# Editing a minibinder against a tail fiber assembly protein

The target is a tail fiber assembly protein, or possibly one domain of it.

Target sequence: MKWNGDMWVDDPDAQRAKLVADATQHKTDLLNLADYKISILQDAVTYNLATDEESSMLESWRKFRVLVNRINENDPQNIIWPESPE

The starting binder is a helical miniprotein of 72 residues.

Starting sequence: DAFLRRLRKKLKGDVPPNELLQTFLNFLREYFGFSDDQLSIIKRFLRGFAEKHPKEFRKIIRSILEAFLAAQ

Co-folded model of the target and the binder:
Amino acid sequence: MKWNGDMWVDDPDAQRAKLVADATQHKTDLLNLADYKISILQDAVTYNLATDEESSMLESWRKFRVLVNRINENDPQNIIWPESPE
Amino acid sequence: DAFLRRLRKKLKGDVPPNELLQTFLNFLREYFGFSDDQLSIIKRFLRGFAEKHPKEFRKIIRSILEAFLAAQ
């Protein structure tokens, strides 16, 4: 057992690899979701069909995407995941 | 403000300590401009507090967030 900076663990190298892999997948999933939401909302804005709520949501998803892009998935213990707009 | 609306809704329910911690860290980023490096130091300290004193942690964090919301 080794101390990983937070708790005692049985296999710290395997635990770290899993945390990095999980964080990488989660980041990818969030970026794909954000790209999808932004694409739809941007189309509404582009064609002057957007409601005020849709325009506000577009800004929220764009801010979310910026924050997710900045996540360092190779330092998973220090990640603070931004809250989804939805 | 969408962040504040989501925060109000979340605080109406029973928020688990880990979720409450993440909520507070995102609040600090949003309104006080802390970097993620600064937030990770705060997270490490508060996680220890939340594990040892979960009821006190919840009371203190909720009080801070509710006071901020009332001032808005």
């Amino acid at each position: 057992m080794k101390w990983n900076g937070d708790m005692w663990v049985d296999d710290p190298d395997a635990q770290r690899a899993k945390l990095v892999a999980d964080a990488t997948q989660h980041k990818t999933d969030l970026l794909n979701l954000a790209d999808y939401k932004i694409s739809i909302l941007q189309d509404a804005v582009t064609y002057n069909l957007a409601t005020d709520e849709e325009s506000s949501m577009l800004e929220s998803w764009r801010k979310f995407r910026v924050l997710v892009n900045r996540i360092n998935e190779n330092d998973p213990q220090n990640i603070i995941w931004p809250e989804s707009p939805e | 403000d969408a962040f504040l609306r989501r925060l109000r809704k979340k605080l109406k329910g029973d928020v688990p300590p880990n979720e409450l911690l993440q909520t507070f860290l995102n609040f600090l980023r949003e309104y006080f401009g802390f970097s993620d490096d600064q937030l990770s130091i705060i997270k490490r300290f508060l996680r220890g507090f939340a594990e040892k004193h979960p009821k006190e942690f919840r009371k203190i964090i909720r009080s801070i967030l509710e006071a901020f919301l009332a001032a808005q």

The site combines a helical surface of the target with its C-terminal loop, Q77 to E86. The loop offers nonpolar side chains, acidic side chains and backbone groups available for hydrogen bonding.

At the start, binder helix 1 lays R6 against target P85 and forms a salt bridge from K10 to target E83. On helix 2, L25 touches target I80, N26 hydrogen-bonds to the backbone of target W81, R29 meets target L67 and I80, and E30 pairs with target K63. On helix 3, S40 touches target N78 and K43 bonds to the backbone of target I79.

All structures and binding outcomes here are computed, and none has been checked by experiment. Each variant is made from the running best, the best design so far, and compared with it. Edits always refer to binder residues.

## 1. A2F

The first edit replaces A2 on helix 1, which only grazes target S60, with phenylalanine. Computed binding goes up, and this variant becomes the running best.

F2 rests against target M57, while binder R6 loses its contact with target P85. The ring probably helps by covering nonpolar surface that alanine's methyl group cannot reach.

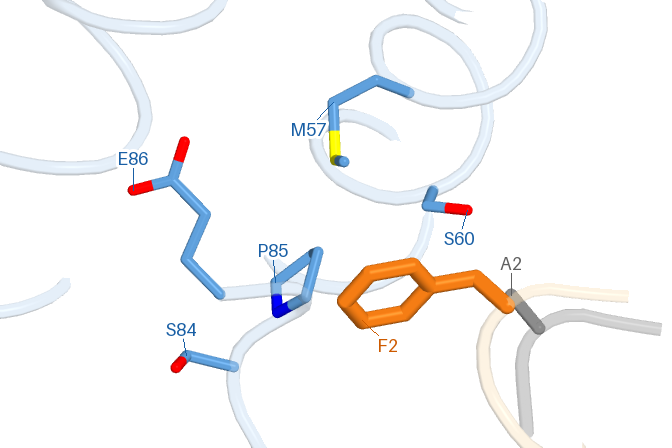
A2F beside target M57, S60 and P85, with the old side chain in gray, the new one in orange and target residues in blue. These views use one predicted model apiece and draw its polar contacts as dashes; the text counts only contacts that most of the models share.

## 2. F2M

Methionine takes the place of F2, the ring lying against target M57. Computed binding is about the same, so the running best keeps F2.

M2 touches target S56 and M57. Binder R6 regains target P85 but gives up a hydrogen bond to the backbone of target S84. In this background, a flexible nonpolar chain seems able to stand in for the ring.

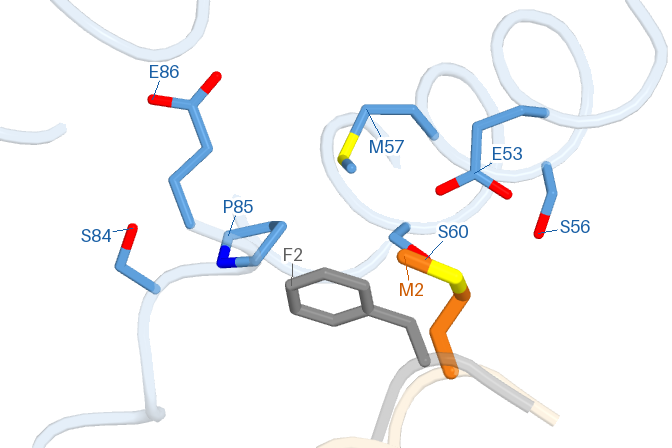
F2M near target E53, S56, M57 and S60.

## 3. R6K and S40Q

R6, which forms a salt bridge with target E83 and bonds to the backbone of target S84 and E86, becomes lysine. On helix 3, S40, which touches target N78 and bonds to its backbone, becomes glutamine. Computed binding goes up, and both edits are carried forward.

K6 keeps arginine's interactions, lies against target E83 and E86, and adds a hydrogen bond to the S84 side chain. Q40 repeats serine's contacts. Binder F3 and N26 now touch target E83 and P82 respectively, while binder R29 loses its bond to the backbone of target I80. A closer fit along the loop may explain the gain, but neither edit can be credited alone.

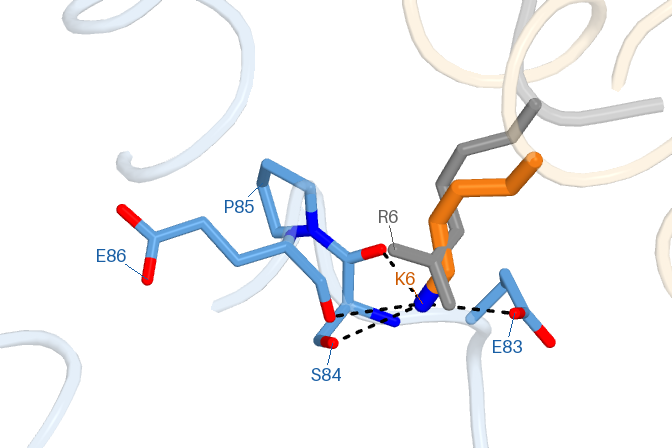
R6K alongside target E83, S84, P85 and E86.

## 4. L25Y

On helix 2, L25 sits against target I80, and this variant makes it tyrosine. Computed binding goes down sharply, and L25 stays.

The binder can no longer be placed reliably on the target, so there are no new contacts to read. Leucine against isoleucine is a compact nonpolar pairing, which may leave no room for a larger ring with a polar tip.

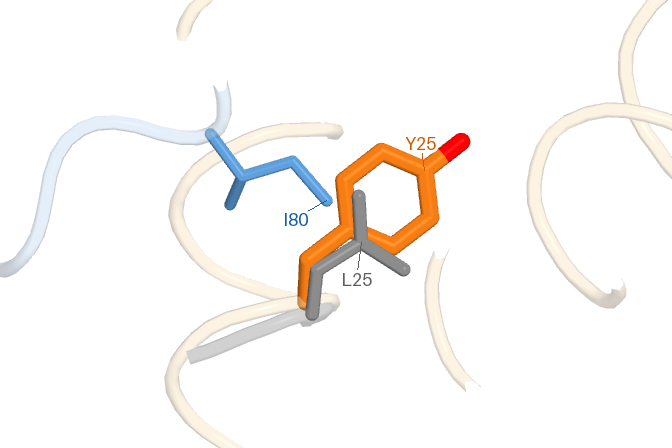
L25Y next to target I80.

## 5. F2V

In the running best, F2 now spans target E53, S56 and M57. With valine in its place, computed binding goes down steeply, and the edit is dropped.

V2 still reaches target M57 and also touches P85, but it misses E53 and S56. The short, branched side chain probably covers too little of the target helix. Touching M57 is evidently not enough.

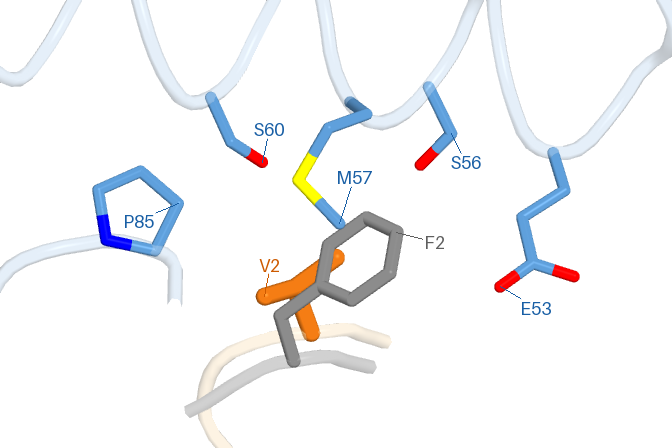
F2V among target E53, S56, M57 and P85.

## 6. F2H and K6R

Histidine replaces F2 against target E53, S56 and M57, while K6, which engages target E83, S84 and E86, returns to arginine. Computed binding goes down, and neither edit is kept.

H2 touches target S56 and M57, hydrogen-bonding to S56 and to the M57 backbone. R6 lies along target S84 to E86 and keeps the backbone bonds, but lacks the E83 salt bridge and the bond to the S84 side chain. Either the more polar ring or the altered hold on the loop could be responsible. New hydrogen bonds do not guarantee a gain, since polar groups must give up water to make them.

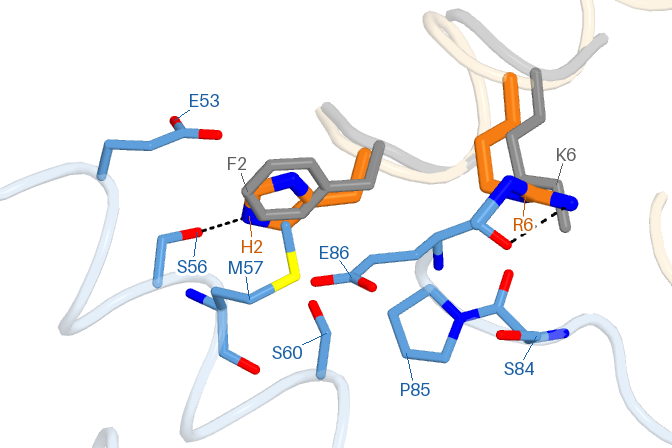
F2H and K6R with target S56, M57, S84, P85 and E86.

## 7. E30A

E30 on helix 2, the salt-bridge partner of target K63, is trimmed to alanine. Computed binding goes down, so the glutamate remains.

A30 makes no lasting contact, and binder D1 pairs with target K63 instead. Binder F2 leaves target E53, S56 and M57 for S60 and S84. This rearrangement suggests that the original bridge helps position the binder at this stage.

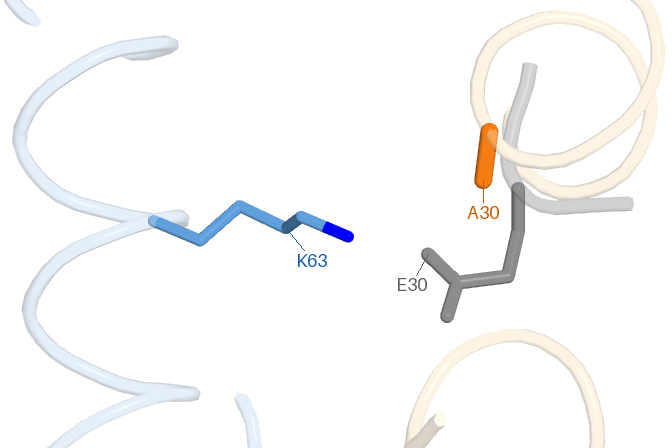
E30A opposite target K63.

## 8. L39M

Here methionine replaces L39, a helix 3 residue in contact with target I80. The result is that computed binding goes down, and L39 is retained.

M39 touches the same isoleucine, and binder R29 regains its bond to the backbone of target I80. These contacts do not explain the loss.

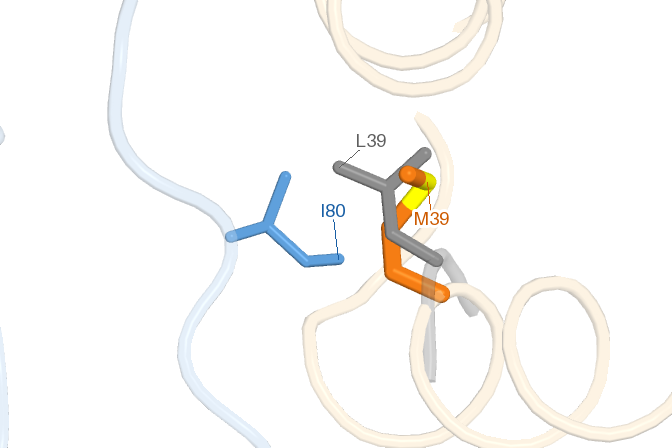
L39M beside target I80.

## 9. N26V

N26 on helix 2 bonds to the backbone of target W81 and touches target P82. When it becomes valine, computed binding goes down by a wide margin, leaving the running best unchanged.

The prediction yields no dependable arrangement of the complex. Valine's side chain cannot hydrogen-bond, so the missing link to the loop backbone is a plausible cause, though its branched shape could also interfere.

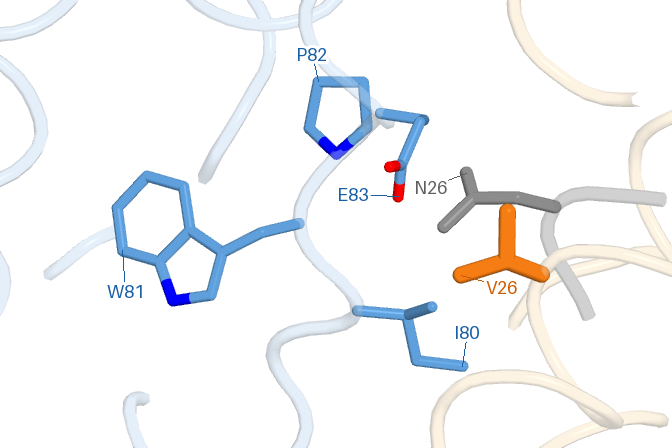
N26V near target I80, W81, P82 and E83.

## 10. K6Q and R47E

Glutamine replaces K6, the partner of target E83, S84 and E86. Glutamate replaces R47 on helix 3, which only brushes target Q77. Computed binding holds roughly level, and the pair is not adopted.

Q6 keeps the bonds to the backbone of target S84 and E86 and touches P85 and E86, without a salt bridge. E47 has no steady partner, and binder K43 loses its bond to the backbone of target I79. A positive charge at position 6 may be dispensable, although the two edits could be offsetting each other.

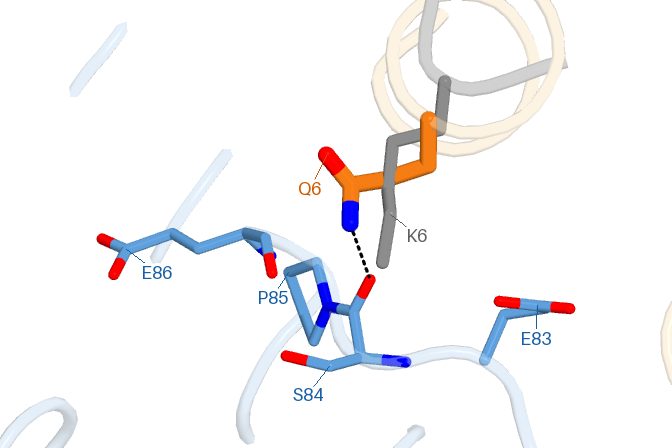
K6Q alongside target E83, S84, P85 and E86.

## 11. N26A

This variant puts alanine at N26, the residue that meets target P82 and the backbone of target W81. Computed binding goes down sharply, and asparagine stays.

As with valine, no reliable complex emerges. Alanine is small and suits a helix, so crowding is an unlikely explanation. What both replacements lack is the amide, which points to its bond with the target backbone as an anchor.

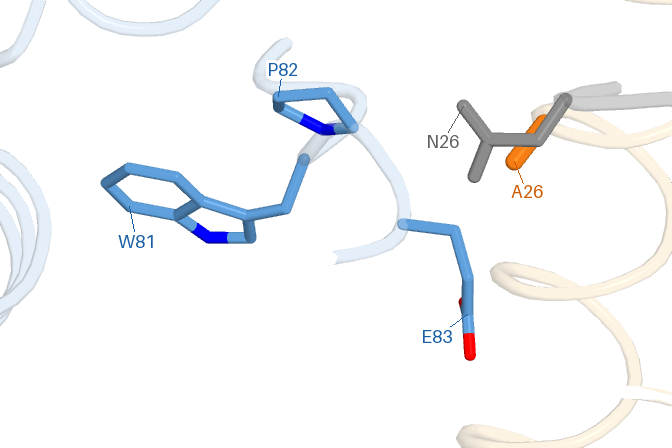
N26A near target W81, P82 and E83.

## 12. F3V

F3 on helix 1 leans against target E83 and is changed to valine. Computed binding goes down, so the running best keeps F3.

V3 has no persistent contact, and its neighbor F2 shifts from target E53, S56 and M57 to S84 and P85. The ring at position 3 may therefore both cover the loop and help keep F2 facing the target helix.

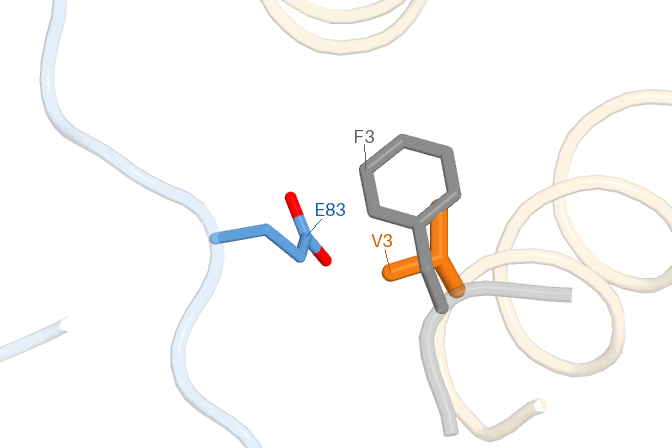
F3V next to target E83.

## 13. F2M

Methionine again replaces F2 against target E53, S56 and M57, this time in a binder carrying K6 and Q40. Computed binding goes down steeply, and the edit is discarded.

The binder has no trustworthy docked position, although the same edit makes little difference in variant 2. Only R6K and S40Q separate the two backgrounds, so the fit they produce may depend more on the ring. Tolerance for an edit can change as the rest of a design changes.

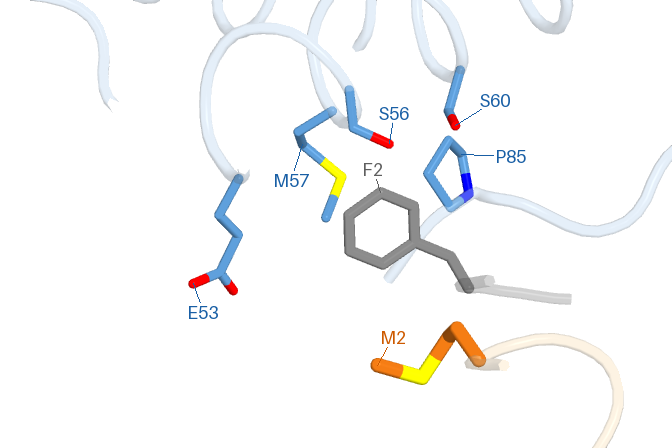
F2M among target E53, S56, M57 and P85.

## 14. F2I and R5Y

F2, lying across target E53, S56 and M57, becomes isoleucine. Nearby R5, which forms a salt bridge with target E53, becomes tyrosine. Computed binding goes far down, and both edits are set aside.

I2 only skims target S60 and P85, and Y5 finds no stable partner. Both positions lose their hold on the target helix, which probably explains the drop, but this variant cannot separate their shares.

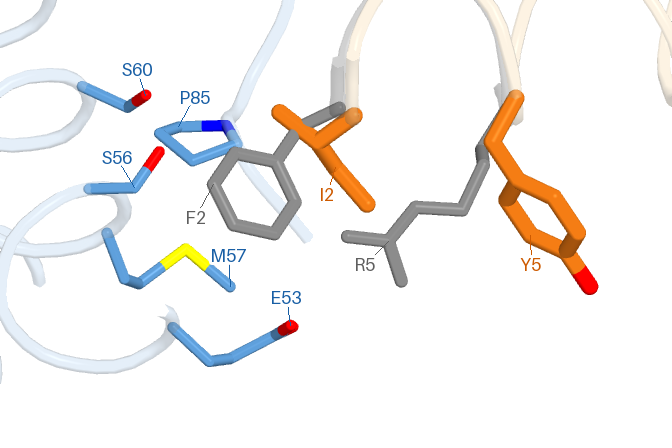
F2I and R5Y with target E53, S56, M57, S60 and P85.

## 15. Q22N

Q22 on helix 2 touches target I80 and bonds to the backbone of target W81. Asparagine shortens it by one methylene group. Computed binding goes up, making this variant the running best.

N22 keeps the bond to target W81 but no longer rests on I80, and binder N26 gains a bond to the backbone of target E83. The shorter amide may let helix 2 settle more favorably along the loop.

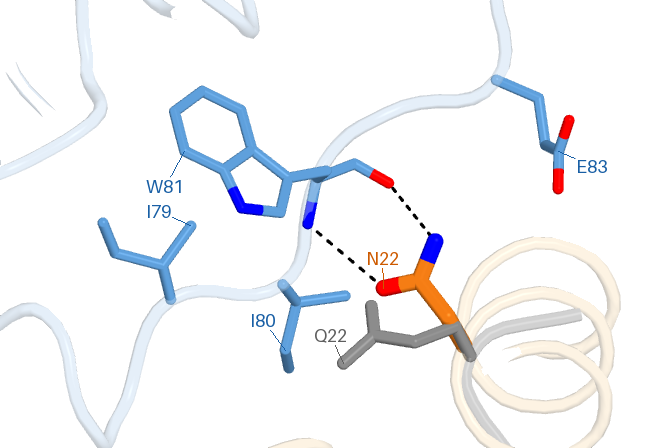
Q22N beside target I79, I80, W81 and E83.

## 16. S63G

Binder S63, on helix 4, has no regular contact with the target and is changed to glycine. Computed binding is essentially unchanged, and serine is kept.

G63 makes no steady contact either. Glycine tends to destabilize helices, but any such cost does not show in this comparison, probably because the position lies away from the interface.

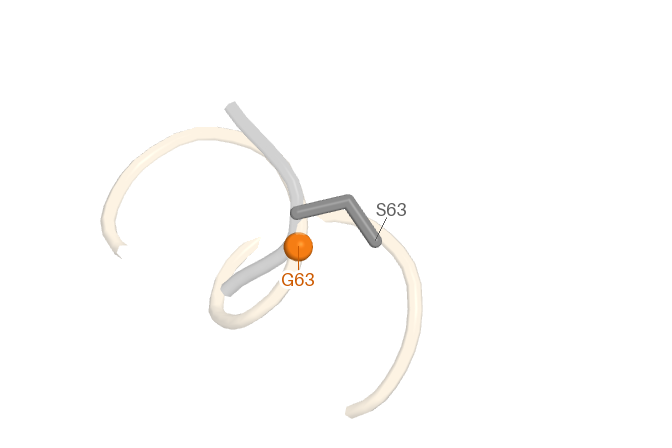
S63G, with no target residue close enough to be drawn.

## 17. K43L

K43 on helix 3 bonds to the backbone of target Q77 and I79 and touches target I80. With leucine there, computed binding goes up, and the edit joins the running best.

L43 nestles against target N78, and binder R47 gains a hydrogen bond to that same residue. Lysine's backbone bonds are gone, as is the bond from binder N26 to target E83. Leucine may be cheaper to bury than a charged amine, with R47 taking over the polar role.

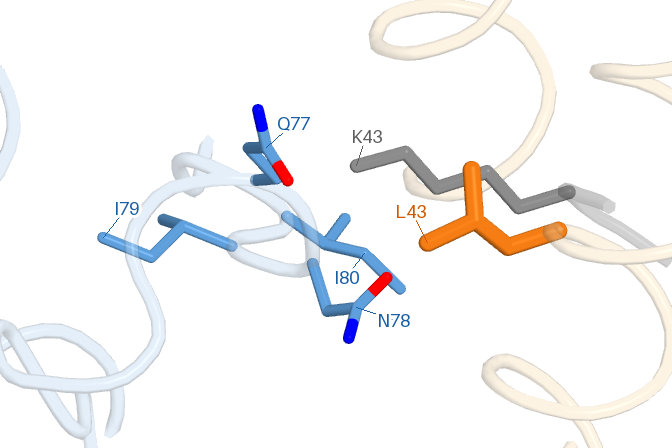
K43L alongside target Q77, N78, I79 and I80.

## 18. R5V

Valine replaces R5, the helix 1 residue paired with target E53. Computed binding stays about where it was, so R5 remains.

V5 has no lasting contact with the target. The salt bridge appears to add little, as is common for charge pairs exposed to water. This hints that the drop in variant 14 owes more to F2I, or to tyrosine itself, than to the missing bridge.

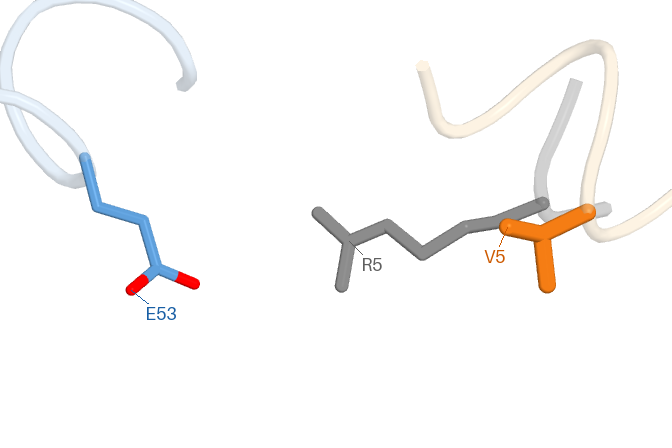
R5V opposite target E53.

## The final design and what the target favors

The best design overall is variant 17, which carries A2F, R6K, Q22N, S40Q and K43L. Its computed binding is far above that of the starting design, and its interface is predicted with confidence.

Final sequence: DFFLRKLRKKLKGDVPPNELLNTFLNFLREYFGFSDDQLQIILRFLRGFAEKHPKEFRKIIRSILEAFLAAQ

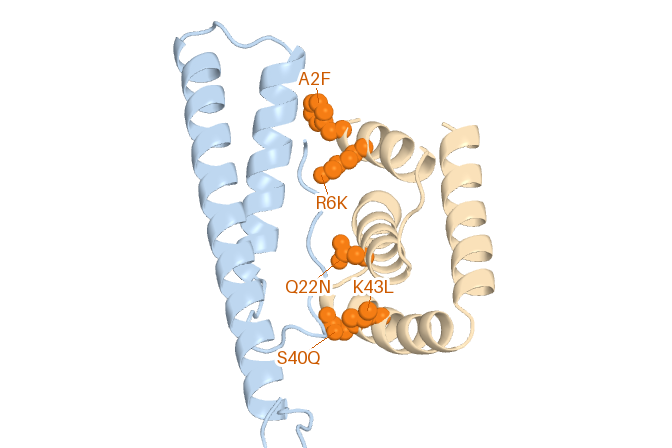
The final complex, with the target in pale blue, the binder in pale orange and the side chains that differ from the start as orange spheres.

The predictions favor a binder that follows the target's C-terminal loop and hydrogen-bonds to its backbone. At the center, short amides at binder positions 22 and 26 meet the backbone of target W81, and leucine at 25 covers target I80. At one end, binder Q40, L43 and R47 gather around target N78, with leucine preferred to lysine at 43. At the acidic end, binder F3 and K10 meet target E83, while a hydrogen-bond donor at position 6, here lysine, reaches the backbone of target S84 and E86. On the target helix, the patch of E53, S56 and M57 is best served by phenylalanine at binder position 2.

The predictions argue most strongly against removing the binder's amide at 26, putting tyrosine at 25, or exchanging F2 for an aliphatic side chain once K6 and Q40 are present. They also disfavor valine at 3, alanine at 30 and methionine at 39, whereas valine at 5 and glycine at 63 make little difference to computed binding.